# Substitutions in a minibinder against a Mycobacteroides abscessus TetR-family regulator

Target sequence: MDDLLKAVCVEIQRRRAAEWAKLLNPVTTGSDVAADELATILARYVSDSCNAHSVTGKLARAHHALMVIAQHRPVLHLSLAEENREHVRLLREALQRMKASASHLDAVLVSKYLTGAVAEQLAIPDAGLAPQADITALLAALT

Starting binder sequence: MSDNEKEAKELLDKVVARADDSEKGEEVLLDFLDGFLRAAMPGDEDAEEYLEDIIKRAKKAAKK

Predicted complex (target, then binder):
Amino acid sequence: MDDLLKAVCVEIQRRRAAEWAKLLNPVTTGSDVAADELATILARYVSDSCNAHSVTGKLARAHHALMVIAQHRPVLHLSLAEENREHVRLLREALQRMKASASHLDAVLVSKYLTGAVAEQLAIPDAGLAPQADITALLAALT
Amino acid sequence: MSDNEKEAKELLDKVVARADDSEKGEEVLLDFLDGFLRAAMPGDEDAEEYLEDIIKRAKKAAKK
């Protein structure tokens, strides 16, 4: 089980990393971005994660399952930690297009919101999540 | 690792290769990953039977 779990985890992570890179590439390689523009991009990720038929939604469900499994299977801890660090690094690069002084902590806070919002939506699909408003407020607080 | 887990790991590599070639292959891979993770969830007494079903479905898809 553990060897197969590691292989499954790595494949999910490879595909999630590709999705994050595709989502944020226009931000990290383009001109400076307004907070509401970045909030729209991130809110779309949350919304797509709620679509059970989309690639993004299927990968989000898989990641959520891995996080639960990891509570009982330490073999996954290093891979998940490495994925989290890369996700935070990429988010910081995107945030720096909004605010050049964006810190590691800023990126961690955004990452935690996104992860929590997706997890909540997967568990309680009709909970009335308002990701555009929440993310806009979060990014405004960082600036 | 059980014989079913070895078979599932070998199939994972084949299904991944097909997923890189087509959108339908990607759909099969994502369904395989979801099914496997469900079977791996804590407290699932039917995990081994469900894994056998996932292997059968993945083999069918991999032949195409």

The target was a putative TetR-family transcriptional regulator from Mycobacteroides abscessus. Its largely helical site comprised a hydrophobic surface (including L4, L5, V8, I12, V55, L59, A62, A65, L66 and I69) and charged residues such as D3, E11, R14, R15 and K58. The 64-residue binder met this site with helix 1, helix 2 and the loop that follows.

All structures and binding effects described here were computed, and none was measured experimentally. Each round started from the best design so far, termed the parent sequence. Substitutions always refer to the binder.

## Round 1: F36V

F36, in binder helix 2, lay against target M1, L4, L5 and V8. Replacing it with valine made predicted binding much stronger, and the substitution was carried forward. V36 touched only target L4 and V8, but binder A8, K9 and L37 gained contacts with target L4, D3 and I12, respectively. The smaller side chain probably let the neighbouring helices settle more closely on the target.

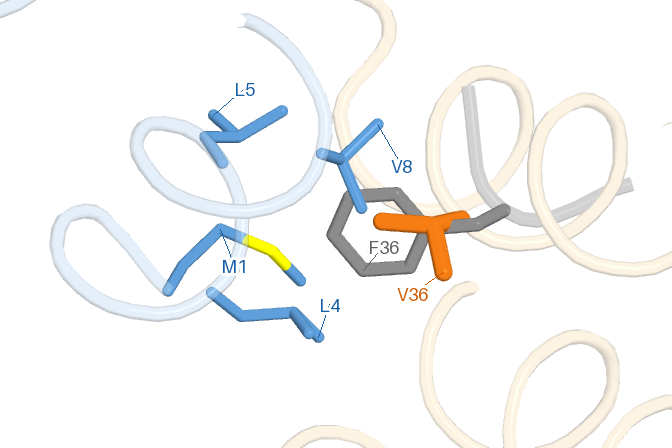
F36V with target M1, L4, L5 and V8, showing the old side chain in gray, the new one in orange and target residues in blue. Throughout, dashed lines are the polar contacts of just the one model drawn; the description keeps to bonds found in a majority of the models.

## Round 2: L12K

Lysine replaced binder L12, a helix 1 residue resting on target A7 and V8. Predicted binding was much weaker, so the parent sequence was retained. K12 reached target A7 but not V8, and binder K9 lost target D3. A flexible, charged side chain was probably a poor substitute for leucine's fit to this nonpolar patch.

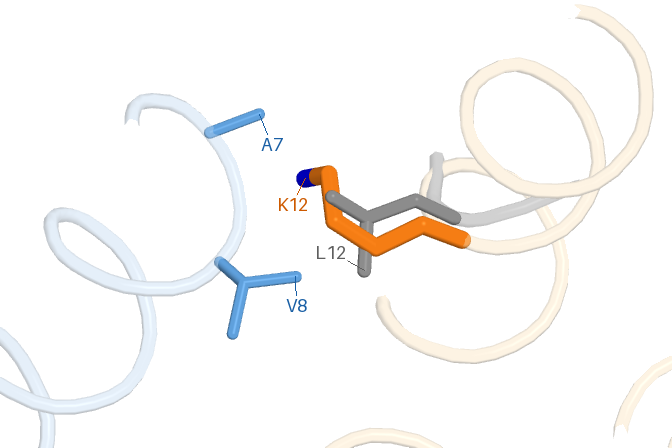
L12K beside target A7 and V8.

## Round 3: D20H

Binder D20, in helix 1, formed salt bridges with target R14 and R15 and was changed to histidine. Predicted binding was essentially unchanged, and the parent sequence stood. H20 made no stable target contact. The salt bridges apparently contributed little, perhaps because water competes well for such charged groups.

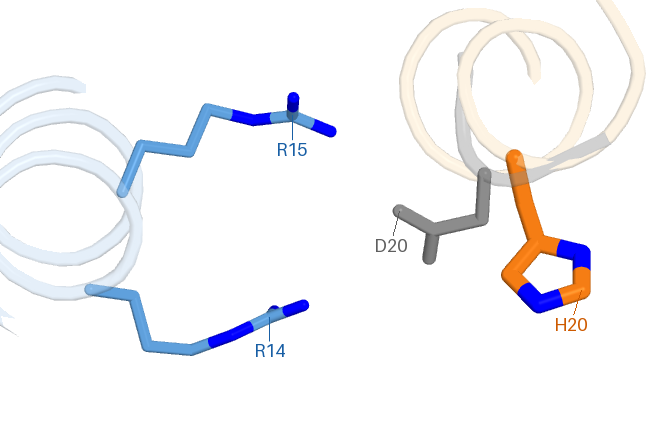
D20H with target R14 and R15.

## Round 4: E5Q/L30Y

Binder E5, in helix 1, touched target M1 and hydrogen-bonded to its backbone, while binder L30, in helix 2, contacted target V55, K58 and L59. The paired substitutions strengthened predicted binding and joined F36V in the parent sequence.

Q5 kept the interactions with target M1 and added L4, and Y30 kept leucine's partners. Binder D20 lost its salt bridge to target R14, and binder E26 lost its salt bridge to target R15 and its packing against V55. A neutral amide may sit better beside target L4, or the aromatic ring may cover its patch more fully, but the effects were not separated.

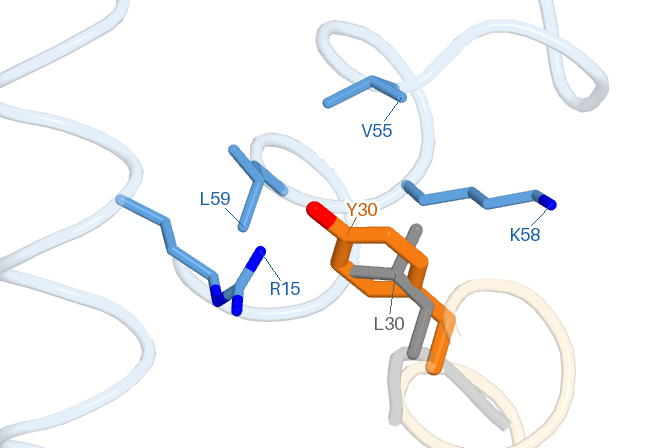
L30Y with target R15, V55, K58 and L59.

## Round 5: N4V

Valine replaced binder N4, a helix 1 residue without a stable target contact. Predicted binding weakened, and the substitution was dropped. The valine did not engage the target either, yet contacts moved elsewhere: binder K9 exchanged target D3 and L4 for A7, binder L37 exchanged target I12 for V8, and binder L51 reached target L4. The effect appeared indirect, with no clear cause in the contacts.

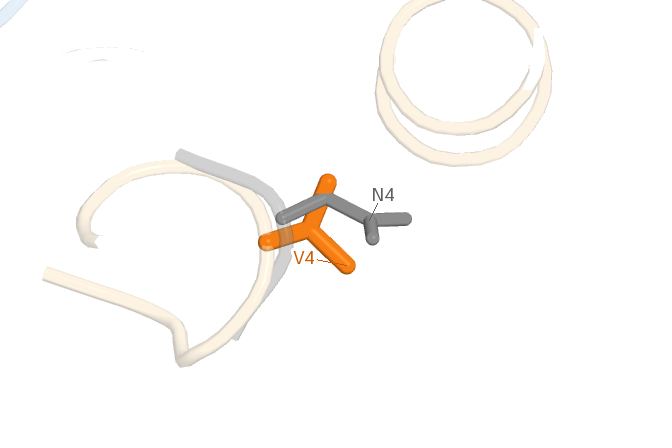
N4V, with no target residue near enough to be drawn.

## Round 6: A8V/V16S

In binder helix 1, A8 touched target L4 and V16 touched target E11. With valine and serine at these positions, predicted binding was weaker, and neither was kept. The new valine still met target L4, and S16 hydrogen-bonded to target E11, R14 and R15. Binder K9 moved from target D3 to A7, while binder M1 picked up target D3. The hydrogen bonds may not have repaid the cost of displacing water, or the extra bulk at position 8 may have interfered.

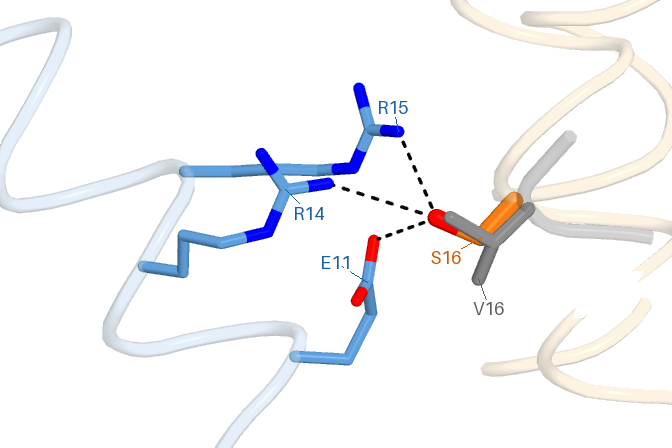
V16S with target E11, R14 and R15.

## Round 7: L33M

Binder L33, in helix 2, rested on target V8 and was changed to methionine. This made no appreciable difference to predicted binding, and the parent sequence was kept. M33 reached target V8, E11 and I12, and binder E26 regained its salt bridge to target R15. The cost of ordering a more flexible side chain may have offset these additions.

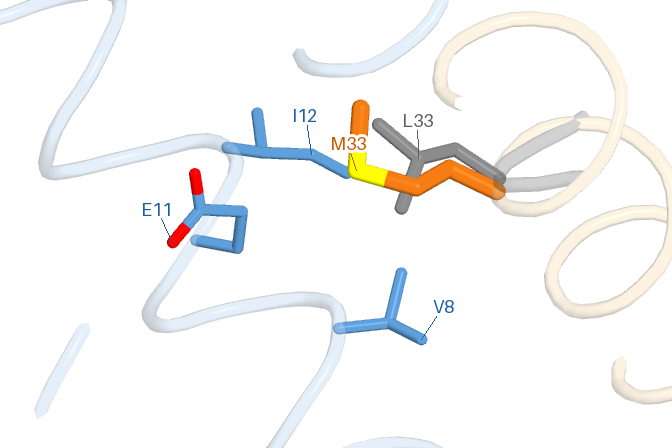
L33M with target V8, E11 and I12.

## Round 8: L29I

Isoleucine replaced binder L29, which lay along target R15 from helix 2. The variant had weaker predicted binding and was set aside. I29 still touched target R15, binder Y30 gained packing and a hydrogen bond with that arginine, and binder L33 reached target I12. These gains did not explain the result, although a β-branched side chain may suit this helix less well.

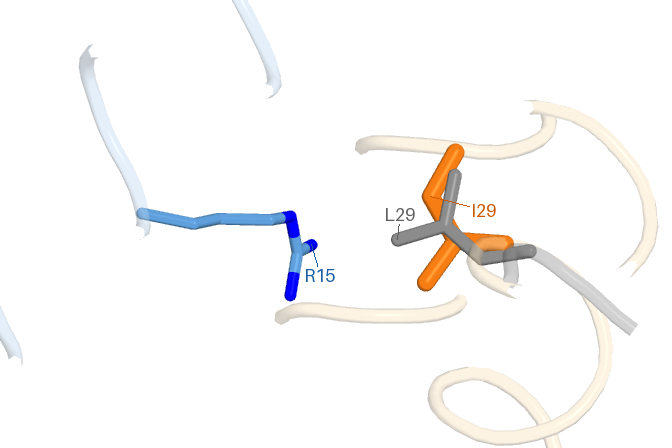
L29I beside target R15.

## Round 9: L12R/L37M

Binder L12 contacted target A7 and V8, and binder L37, in helix 2, sat among target I12, A62, A65, L66 and I69. Substituting both made predicted binding much weaker, leaving the parent sequence in place.

M37 kept the same partners. R12 lost target V8 but still touched A7, hydrogen-bonded to its backbone and formed a salt bridge with target E11. Binder K9 lost target D3 and L4, and binder Y30 lost target V55. The resemblance to L12K suggested a cost at position 12, though M37 may have contributed.

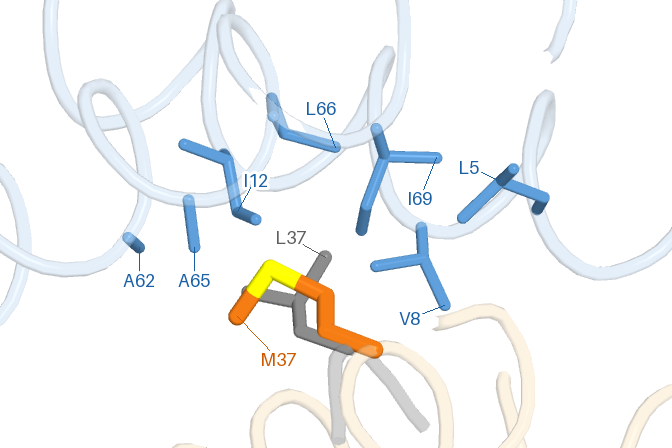
L37M with target L5, V8, I12, A62, A65, L66 and I69.

## Round 10: L12W/Y30T

Tryptophan replaced binder L12, next to target A7 and V8, and threonine replaced binder Y30, next to target V55, K58 and L59. Predicted binding was far weaker, and the pair was discarded. The binder shifted on the target, and neither new residue held a stable contact. Binder A8, K9 and L37 lost target L4, D3 and I12, respectively. Tryptophan may have been too large for its patch, threonine too small, or both.

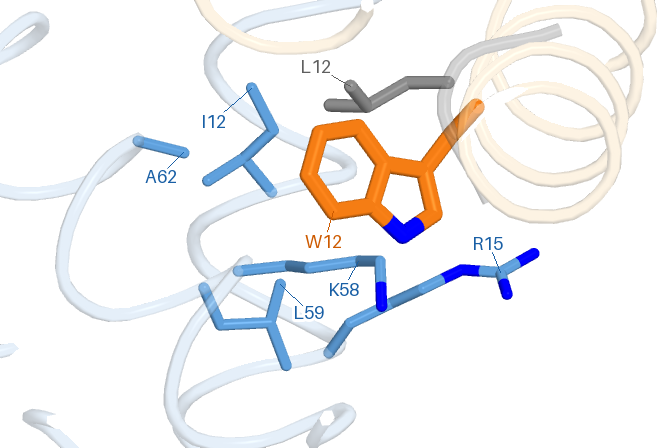
L12W with target I12, R15, K58, L59 and A62, the old binder superimposed on the new pose.

## Round 11: L12M/L51W

Binder L12, on target A7 and V8, became methionine, while binder L51, a helix 3 residue that only grazed target M1 and L4, became tryptophan. Much weaker predicted binding followed, and the parent sequence was retained. M12 touched target A7, V8 and E11, and W51 settled against target M1 and L4. However, binder A8 lost target L4 and binder A40 lost target M1. The indole may have displaced these close contacts, or methionine may have fitted less snugly than leucine.

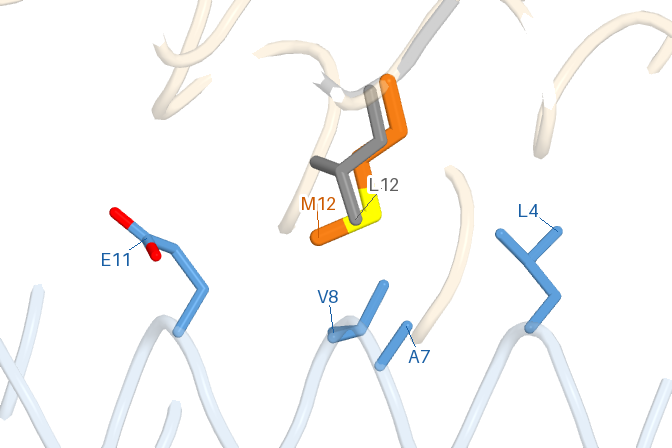
L12M with target L4, A7, V8 and E11.

## Round 12: P42L

Binder P42, in the loop after helix 2, lay against target H72 and was changed to leucine. Predicted binding became much weaker, and proline was kept. The variant could not be placed reliably on the target, so its contacts were uncertain. Proline's rigid backbone may help hold this loop, including binder M41, in position.

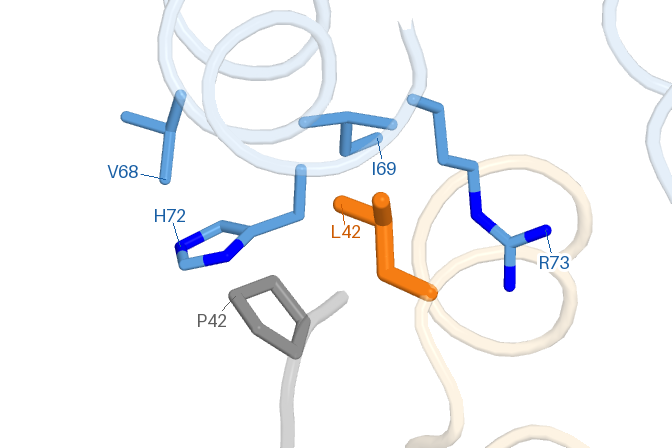
P42L with target V68, I69, H72 and R73, the variant superimposed on the earlier design's pose.

## Round 13: D20W/Y30V

Binder D20 formed a salt bridge with target R15, and binder Y30 covered target V55, K58 and L59. The double substitution greatly weakened predicted binding and was not adopted. W20 had no stable contact, and V30 reached only target K58. Binder K9 lost target L4, while binder L37 gained target V8. Since D20H had been tolerated, reduced coverage at position 30 was the likelier cause, though a penalty from tryptophan remained possible.

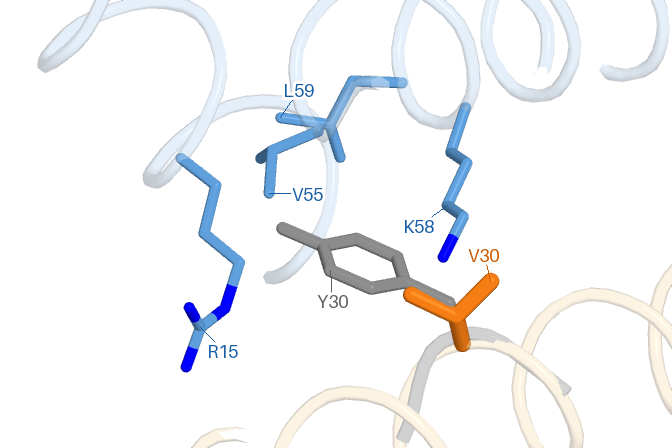
Y30V with target R15, V55, K58 and L59.

## Round 14: K9R/L37D

Arginine replaced binder K9, which touched target D3 and L4 from helix 1, and aspartate replaced binder L37, which contacted target I12, A62, A65, L66 and I69. Predicted binding was much weaker, and the parent sequence stood. R9 touched target A7 instead, D37 only brushed target A65, and binder L51 gained target M1. A short, charged side chain probably could not occupy leucine's hydrophobic pocket, although its effect was not isolated from K9R.

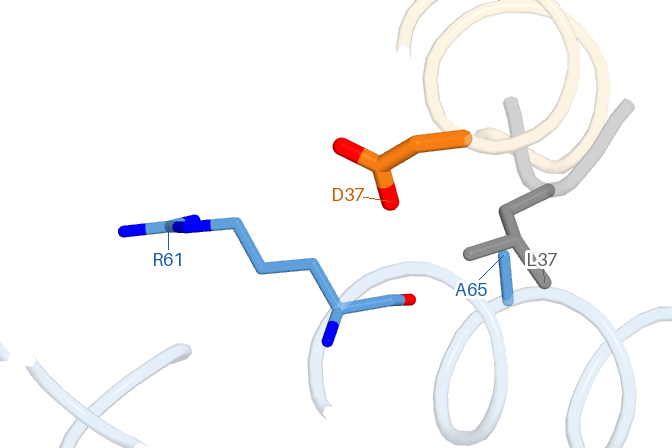
L37D with target R61 and A65, the old binder superimposed on the new pose.

## Round 15: E26P/L33I

In binder helix 2, E26 made marginal contact with target R15 and V55, and L33 rested on target V8. Introducing proline and isoleucine gave weaker predicted binding, so neither was carried forward. P26 had no stable contact, and I33 touched target V8 and I12, while binder L37 lost target I12. Proline may have perturbed the helix, or isoleucine may have crowded binder L37.

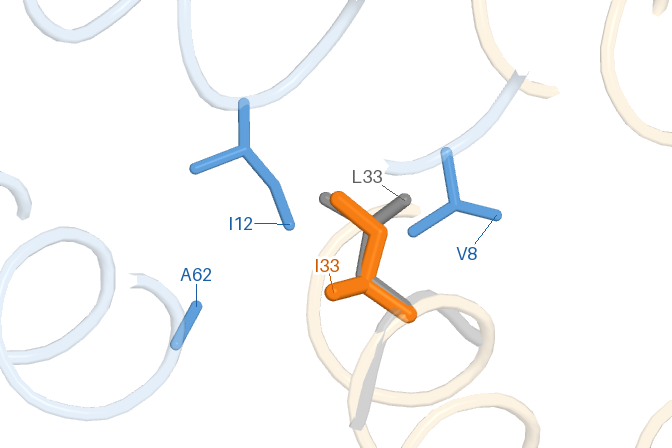
L33I with target V8, I12 and A62.

## Round 16: Y30F/A39S

Phenylalanine replaced binder Y30, on target V55, K58 and L59, and serine replaced binder A39, which skimmed target M1 from helix 2. Predicted binding weakened, and the parent sequence was kept. Both positions retained their contacts, but binder L37 lost target I12. Removing the tyrosine hydroxyl or adding a polar residue less favourable to helices could have been responsible; the contacts did not distinguish the two.

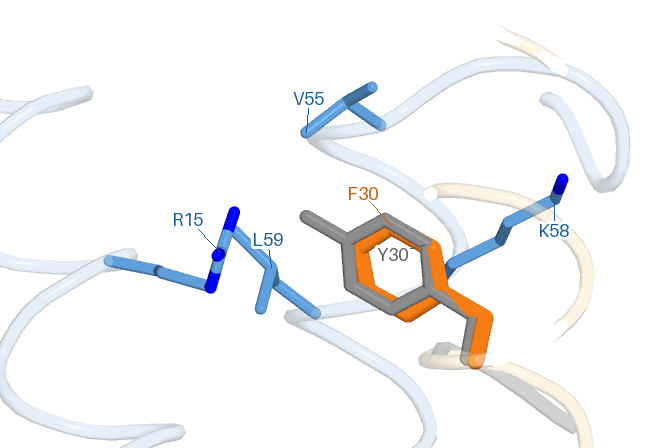
Y30F with target R15, V55, K58 and L59.

## Round 17: A8V

Binder A8, adjacent to target L4, was changed to valine on its own. The result was weaker predicted binding, and alanine stayed. Valine still touched target L4, but binder K9 lost target D3, as in round 6. This suggested little room for a branched side chain, and A8V may therefore have accounted for some or all of that earlier result.

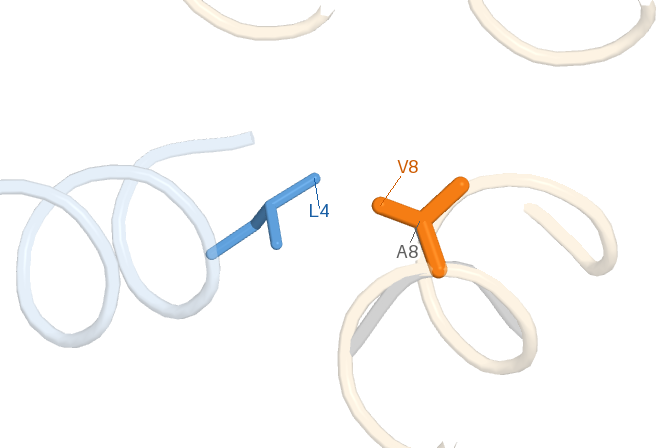
A8V beside target L4.

## Round 18: E26Q

Glutamine replaced binder E26, which lightly touched target R15 and V55. Predicted binding remained about the same, and the parent sequence was retained. Q26 only grazed target V55, suggesting that the negative charge at this peripheral position mattered little.

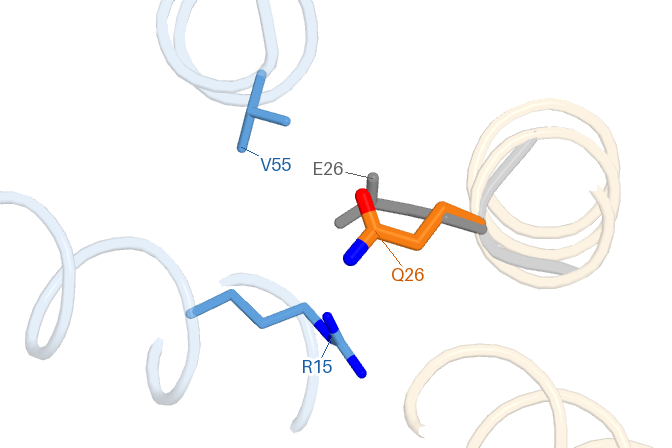
E26Q with target R15 and V55.

## Final design

The best design was E5Q/L30Y/F36V, obtained in round 4. Its predicted binding was much stronger than that of the starting binder, and its interface was modelled with confidence.

Final binder sequence: MSDNQKEAKELLDKVVARADDSEKGEEVLYDFLDGVLRAAMPGDEDAEEYLEDIIKRAKKAAKK

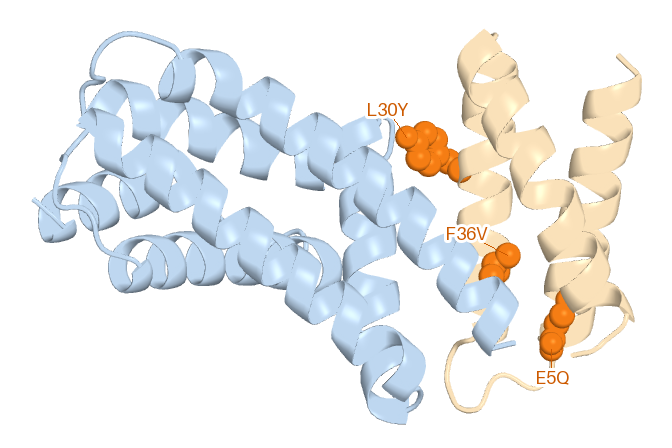
The final complex, with the target in pale blue, the binder in pale orange and side chains that differ from the start as orange spheres.

## What the predictions favour at this site

The predictions favoured a hydrophobic binder face with closely matched side-chain sizes. Single substitutions gave the clearest evidence: valine over phenylalanine at binder position 36, against target L4 and V8; leucine at 12, against target A7 and V8; alanine at 8, beside target L4; leucine at 29, along target R15; and proline at 42, against target H72.

Paired substitutions supported, less directly, leucine at binder position 37 in the pocket of target I12, A62, A65, L66 and I69, tyrosine at 30 across target V55, K58 and L59, and glutamine at 5 beside target M1 and L4. Binder positions 20 and 26 tolerated histidine and glutamine, respectively, and 33 tolerated methionine, all without predicted gain.

The predictions argued against charge at binder positions 12 and 37, small side chains at 30, added bulk at 8, 36 and possibly 51, and β-branching at 4 and 29. Variants with extra hydrogen bonds or salt bridges to target E11, R14 and R15 brought no predicted improvement, so preserving the nonpolar fit appeared to matter more than adding polar contacts.